Client: The target is a hemerythrin-like domain-containing protein, or possibly one domain of it: MELKNYMEQHDRIREELVILKTLCKNRDLEQTASEIALHINSLAGKLKIHLSSEDQYLYPAFLRSGDSKLVSQAEEYQREMGNLLSMFTEFKEKYNTKIKILSEKESFFGEAEKIMRSIDMRMQKEESGLYRLVR

The starting design is a 77-residue minibinder: GEEEAYRLAARLPPEAQRISRRFIRYYVLVRRILRRLGLENEEGQAFLEELAGIYRAAMARVAPDAPEEAEAIIAAL

Here is the predicted structure of the unmutated complex.
Amino acid sequence: MELKNYMEQHDRIREELVILKTLCKNRDLEQTASEIALHINSLAGKLKIHLSSEDQYLYPAFLRSGDSKLVSQAEEYQREMGNLLSMFTEFKEKYNTKIKILSEKESFFGEAEKIMRSIDMRMQKEESGLYRLVR
Amino acid sequence: GEEEAYRLAARLPPEAQRISRRFIRYYVLVRRILRRLGLENEEGQAFLEELAGIYRAAMARVAPDAPEEAEAIIAAL
């Protein structure tokens, strides 16, 4: 089922976020940076797959829904996702290896929290629209 | 343990079951990582309780008449 597969991708992304949040509880980046970088790269791959699923499922479903709120949101959601991916790409390039994380320790935790929160908020917006659609 | 928590979740309506199974998976995963990092301390417990709190709130929305089911699942873990 397309909705079920779409929601599984959200669960995969949430799992990466949970792992990253847990690793960040250990503030000694010397111990965790290598594993953090691994999961930043894994998250990047999952976000890339999900972008394709938005184009193939989310936006067509909203545009065909007959619900004027969902139709008007489709373009806005595409633009917002472009912004989020740009922010995430910048974050990934800055922090996707142990050496890079350790070079910018002072900024890492704040920037990681910001990007993870942005991803969570985006997934919540998508789910709200999808639940409205299937209602 | 984890098996009992999943058994309890299996008795729930579909949406409550989905939320509960996701919570169980994340709770076990987080606990495993915290153990590996040597963080089975007050901070690690506070994080596990934060996860449980989020779960309680989600279950209150989808199953408001039966808060004891969420508590039973948390207790099994």

Where do they meet?

Consultant: Mostly along a helical stretch of the target, which runs from the charged Asp11, Arg12, Arg14 and Glu15, through the greasier Val18, Ile19, Thr22 and Leu23, to Lys25 and the loop residue Asn26. The binder's second helix supplies most contacts, helped by the following loop and third helix. All structures and outcomes here are computed, and none is measured. Each step is compared with the incumbent, the best design so far.

Client: The first step is Tyr6Glu, in the binder's first helix. Tyr6 has no steady contact with the target. What happens?

Consultant: The edit is computed to be strongly unfavorable, and the binder has no reliable placement. Contacts don't explain this; perhaps the tyrosine supports the binder's own fold.

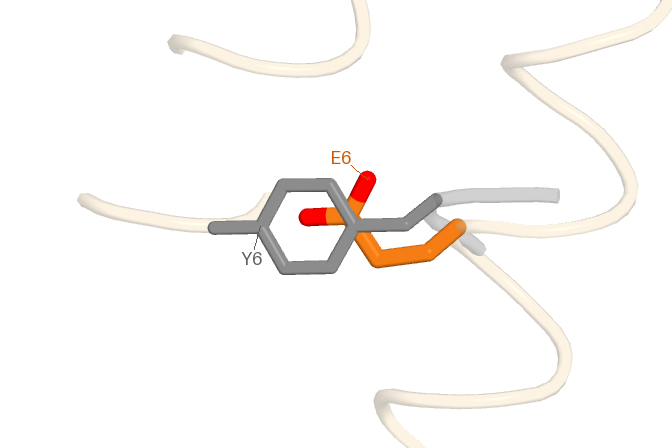
Tyr6Glu, with the old side chain gray and the new one orange; target residues, blue in these close-ups, are too distant to appear here. These views use one predicted model apiece and draw its polar contacts as dashes; the text counts only contacts that most of the models share.

Client: What about Pro14Ala+Ala58Ser, in the second and third helices? Neither original residue keeps contact with the target.

Consultant: The pair is computed to be favorable and becomes the incumbent. Neither new residue makes a steady contact at this stage. Alanine generally suits a helix better than proline, which may help, but the edits' contributions can't be separated.

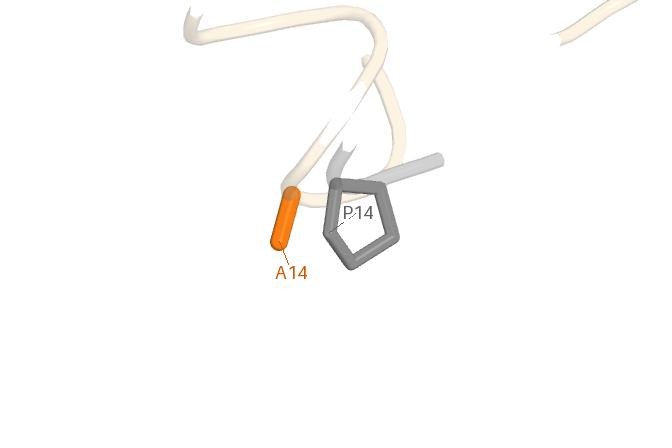
Pro14Ala, with no target residue near enough to show.

Client: And Ile74Val? Binder Ile74, in the fourth helix, also lacks steady target contact.

Consultant: It comes out neutral, so the incumbent stays. Valine doesn't engage the target either, and losing a methyl group here seems tolerable.

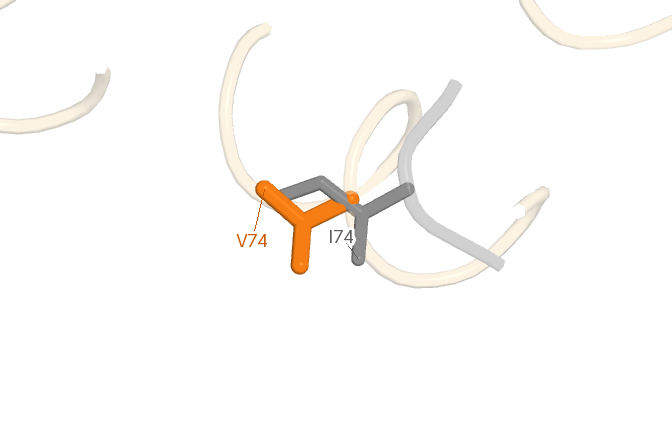
Ile74Val, with no target residue in range.

Client: Leu39Trp changes a binder loop residue that rests against target Lys25 and Asn26. How does it fare?

Consultant: It is computed to be strongly unfavorable. Tryptophan reaches the same residues, but binder Tyr26 loses its hydrogen bond to the backbone of target Asp11, and binder Leu29 leaves target Ile19. The bulky ring may disturb the seating of the second helix.

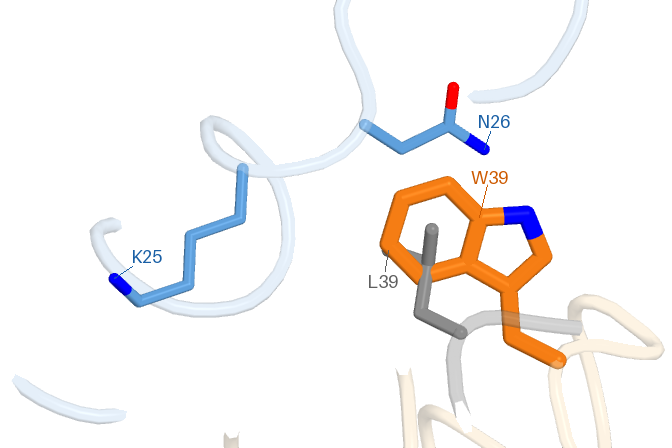
Leu39Trp beside target Lys25 and Asn26.

Client: Next is Leu34Tyr+Phe47Gln. Leu34, in the second helix, touches target Thr22; Phe47, in the third, covers Thr22 and Lys25.

Consultant: The computed effect is strongly unfavorable, with no dependable arrangement of the complex. Tyrosine could crowd Thr22, or glutamine could offer too little nonpolar surface. Either edit might be responsible.

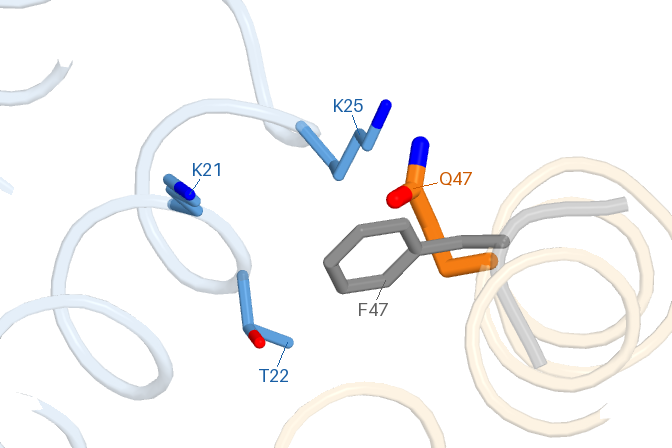
Phe47Gln, laid onto the earlier pose, near target Lys21, Thr22 and Lys25.

Client: How about Arg22Glu+Ile33Val, both in the second helix? Arg22 forms a salt bridge with target Asp11, close to the like-charged Arg14, while Ile33 lies against target Ile19 and Thr22.

Consultant: This pair is computed to be strongly unfavorable, and the binding mode becomes uncertain. The charge reversal would set an acid against Asp11, and valine would shorten a hydrophobic contact. Both are plausible costs.

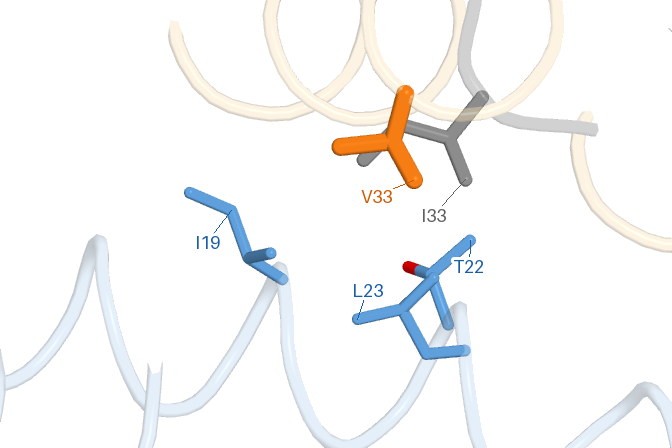
Ile33Val with target Ile19, Thr22 and Leu23.

Client: Glu43Tyr+Phe47Thr is in the third helix. Glu43 only grazes target Lys25, and Phe47 sits on Thr22 and Lys25. What is predicted?

Consultant: A strongly unfavorable result. Tyr43 leans on target Lys25 and Asn26 and hydrogen-bonds to the backbone of Thr22 and Asn26, but Thr47 hardly reaches Thr22. Binder Glu50 gains a salt bridge to target Lys25, and binder Arg25 meets target Glu15. Meanwhile binder Arg22 and Tyr26 lose their bonds to Asp11, and Leu29 loses Ile19. The new contacts apparently don't repay those lost along the second helix.

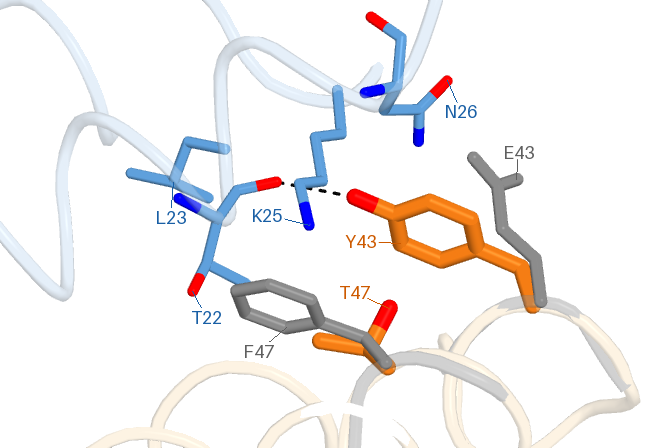
Glu43Tyr+Phe47Thr, the old binder laid onto the new pose, with target Thr22, Leu23, Lys25 and Asn26.

Client: Take Leu29Ala+Arg36His, in the second helix. Leu29 contacts target Glu15 and Ile19, and Arg36 pairs with target Glu35.

Consultant: Together they are computed to be strongly unfavorable, leaving no trustworthy pose. Alanine gives up most of leucine's packing surface, and histidine, shorter and usually uncharged, is a poor salt-bridge partner. Which matters more is unresolved.

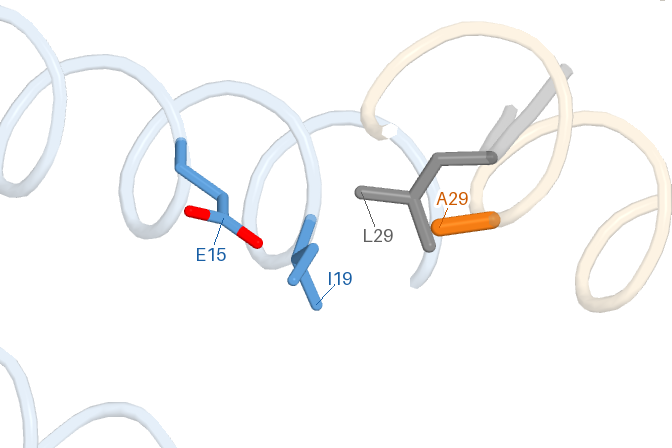
Leu29Ala near target Glu15 and Ile19.

Client: What of Tyr26Ala+Leu34Lys? Binder Tyr26 hydrogen-bonds to the backbone of target Asp11 and spreads over Arg14, Glu15 and Val18. Leu34 touches target Thr22.

Consultant: The step is computed to be unfavorable. Ala26 holds no steady contact, Lys34 just brushes Thr22, and the binder shifts. Its Arg22 leaves Asp11 and Arg14 for the like-charged target Arg12, its Leu29 loses Glu15, and its Ile33 picks up Leu23. Losing the broad ring could contribute, as could a charge beside Thr22.

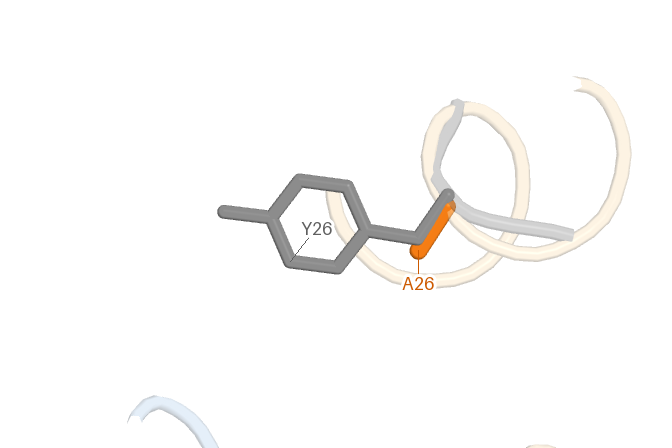
Tyr26Ala, the old binder laid onto the new pose, with no target residue close enough to draw.

Client: And Leu39Ala+Phe47His? Leu39 meets target Lys25 and Asn26, and Phe47 meets Thr22 and Lys25.

Consultant: The prediction is essentially unchanged, so the incumbent stands. Ala39 loses contact, while His47 keeps the packing and adds a hydrogen bond to Thr22. Binder Arg18 gains a salt bridge with target Asp11, and binder Leu37 trades target Leu23 for Gln31. Gains and losses may cancel, or Leu39 may contribute little.

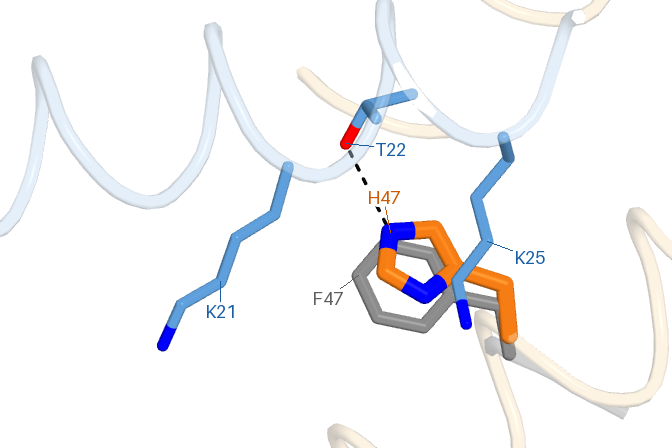
Phe47His with target Lys21, Thr22 and Lys25.

Client: Val30Leu is in the second helix, where valine only skims target Val18 and Thr22. What follows?

Consultant: This edit is computed to be favorable and joins the incumbent. Leu30 settles against target Ile19 and Thr22, so the longer side chain probably fills space that valine leaves open. The pose also shifts: binder Arg22 exchanges Asp11 for salt bridges with target Glu8 and Glu15, now near Arg12 instead of Arg14, and Tyr26 gives up its bond to the Asp11 backbone. Those Asp11 contacts thus appear replaceable.

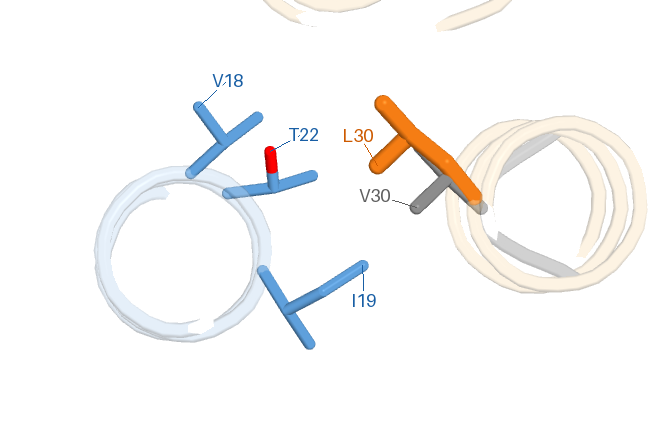
Val30Leu, the old binder laid onto the new pose, with target Val18, Ile19 and Thr22.

Client: Then Leu37Ser+Phe47Leu. In this pose Leu37, in the second helix, touches target Asn26, and Phe47 spans Val18, Lys21, Thr22 and Lys25.

Consultant: The computed outcome is favorable, and both edits carry forward. Ser37 still meets Asn26, and Leu47 keeps Thr22 and Lys25. Binder Ile19 now reaches target Glu8, Arg22 lies along Glu15, and Ile33 gains Thr22, though Tyr26 loses a hydrogen bond to target Lys46. Smaller side chains may let the second helix sit closer, but neither edit earns the credit alone.

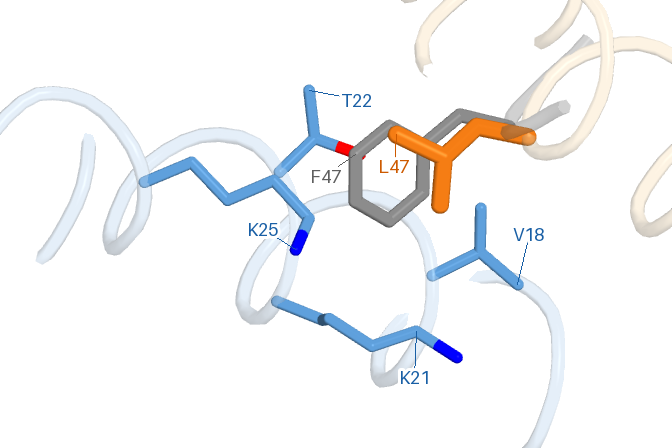
Phe47Leu among target Val18, Lys21, Thr22 and Lys25.

Client: What does Ile54Gln do? Ile54, in the third helix, lies across target Asp11, Arg14 and Glu15.

Consultant: It is computed to be strongly unfavorable, with no convincing docked position. Charged residues have nonpolar stems, and isoleucine probably covers those better than glutamine can. It may also help hold the binder's helices together.

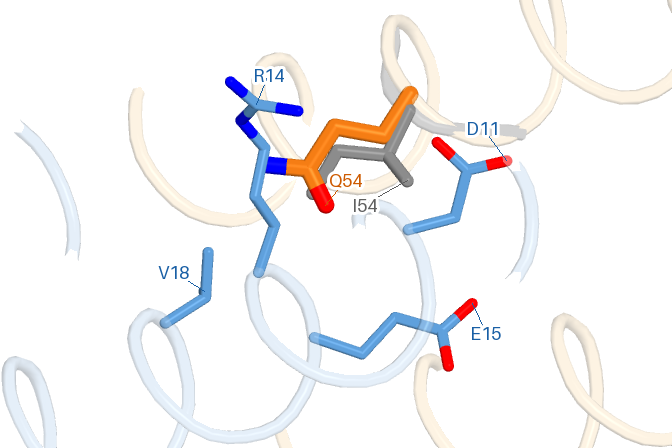
Ile54Gln, laid onto the earlier pose, with target Asp11, Arg14, Glu15 and Val18.

Client: Consider Glu15Asn, in the binder's second helix. This glutamate forms a salt bridge with target Lys4 but sits near the like-charged Glu8.

Consultant: The effect is computed to be neutral, and the edit is not kept. Asn15 has no steady contact. Removing an attraction and a repulsion together may leave the balance unchanged.

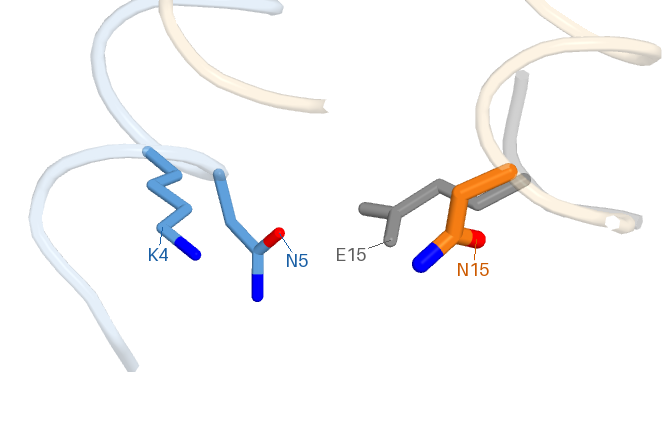
Glu15Asn near target Lys4 and Asn5.

Client: And Glu15Arg, reversing that same charge beside target Lys4 and Glu8?

Consultant: Again there is no clear difference, and Glu15 stays. Arg15 bridges to Glu8 and hydrogen-bonds to target Asn5, but presses against the positive Lys4. Binder Leu47 also gains target Lys21. With acidic, neutral and basic residues faring alike, this position seems to contribute little overall.

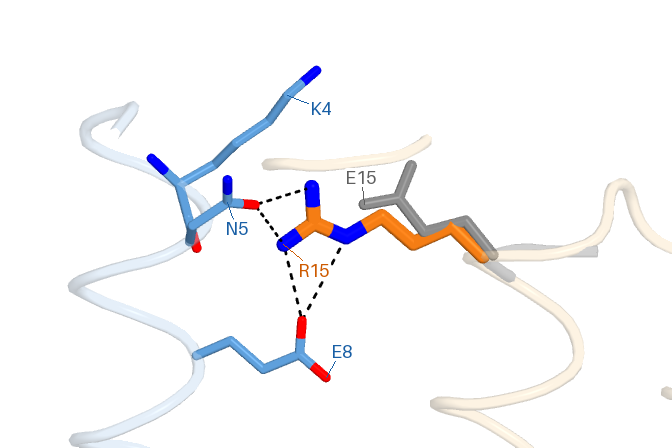
Glu15Arg with target Lys4, Asn5 and Glu8.

Client: What about Ile33Gln? Binder Ile33 now nestles among target Ile19, Thr22, Leu23 and Glu35.

Consultant: That edit is computed to be strongly unfavorable, and no pose emerges with confidence. An amide in this largely nonpolar patch would probably shed water without finding adequate hydrogen-bond partners.

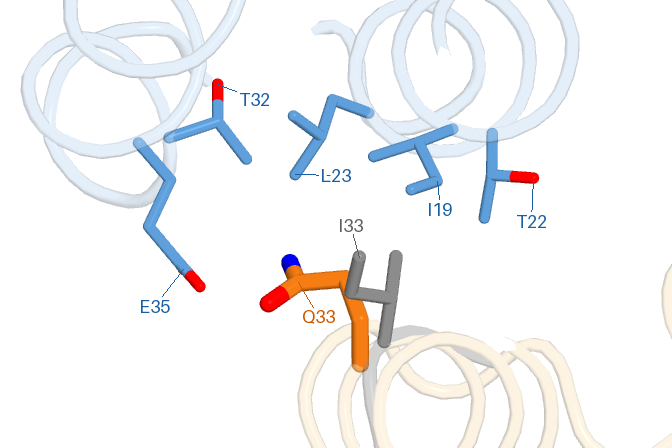
Ile33Gln with target Ile19, Thr22, Leu23, Thr32 and Glu35.

Client: And Glu15Asn+Ile33Lys? Binder Glu15 pairs with target Lys4 near Glu8, and Ile33 occupies the patch just described.

Consultant: The combination is computed to be strongly unfavorable. Asn15 makes no steady contact. Lys33 keeps Leu23 and forms a salt bridge with Glu35, but abandons Ile19 and Thr22. Binder Arg18, Ile19 and Arg22 all lose target Glu8, although Leu47 gains Lys21. Since Glu15Asn alone is neutral, lysine is the likely cause. As with glutamine, a polar end seems a poor substitute for hydrophobic packing here.

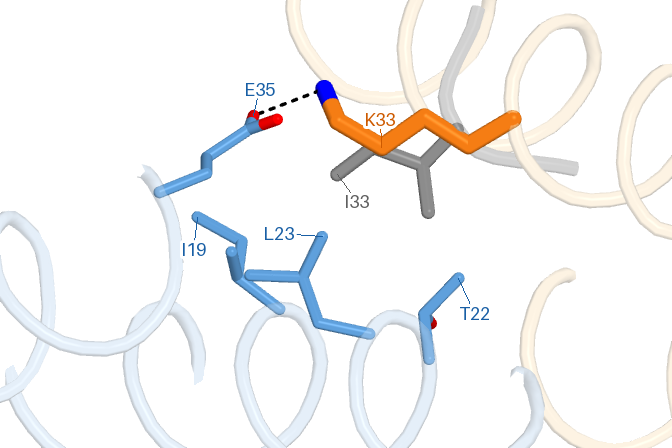
Ile33Lys with target Ile19, Thr22, Leu23 and Glu35.

Client: Which design is best overall?

Consultant: The one carrying Pro14Ala+Val30Leu+Leu37Ser+Phe47Leu+Ala58Ser. It is computed to be far more favorable than the start, with a confidently predicted interface: GEEEAYRLAARLPAEAQRISRRFIRYYVLLRRILRRSGLENEEGQALLEELAGIYRASMARVAPDAPEEAEAIIAAL

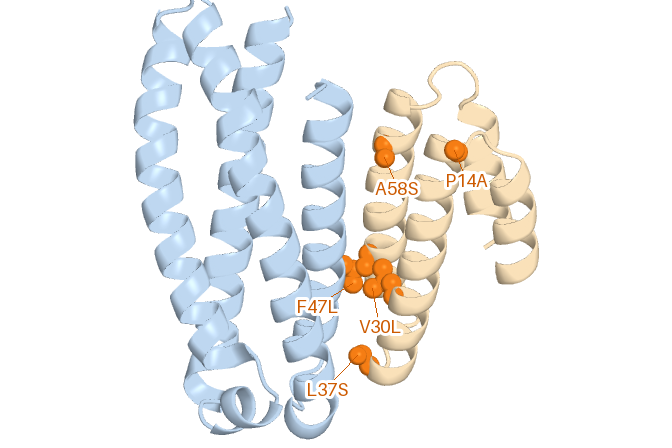
The final complex, target pale blue and binder pale orange, with side chains that differ from the start as orange spheres.

Client: So what does this target want from a binder?

Consultant: The predictions favor aliphatic side chains over target Val18, Ile19, Thr22 and Leu23. The clearest cases are binder Leu30, long enough to fill in, and Ile33. Leu29 and Leu34 complete that patch, though they change only in paired edits. Binder Ile54 is also favored, against the stems of target Asp11, Arg14 and Glu15. Position 47 needs no aromatic ring: leucine serves over Thr22 and Lys25 when accompanied by Ser37.

Around this center, the modelled interface matches charges. Binder Arg18 and Arg22 meet target Glu8, Arg36 meets Glu35, and Arg61 meets Asp11, while binder Glu43 and Glu50 meet target Lys25 and Lys21. Binder Tyr26 covers target Glu15, Glu16 and Ile19, and Ser58 now hydrogen-bonds to Asp11. None of these is tested alone, and binder position 15 looks permissive.

The predictions argue against glutamine or lysine at binder position 33, glutamine at 54, tryptophan at 39, and glutamate at 6, even though that position lacks steady target contact. They favor keeping the hydrophobic center filled over trading its packing for a new salt bridge.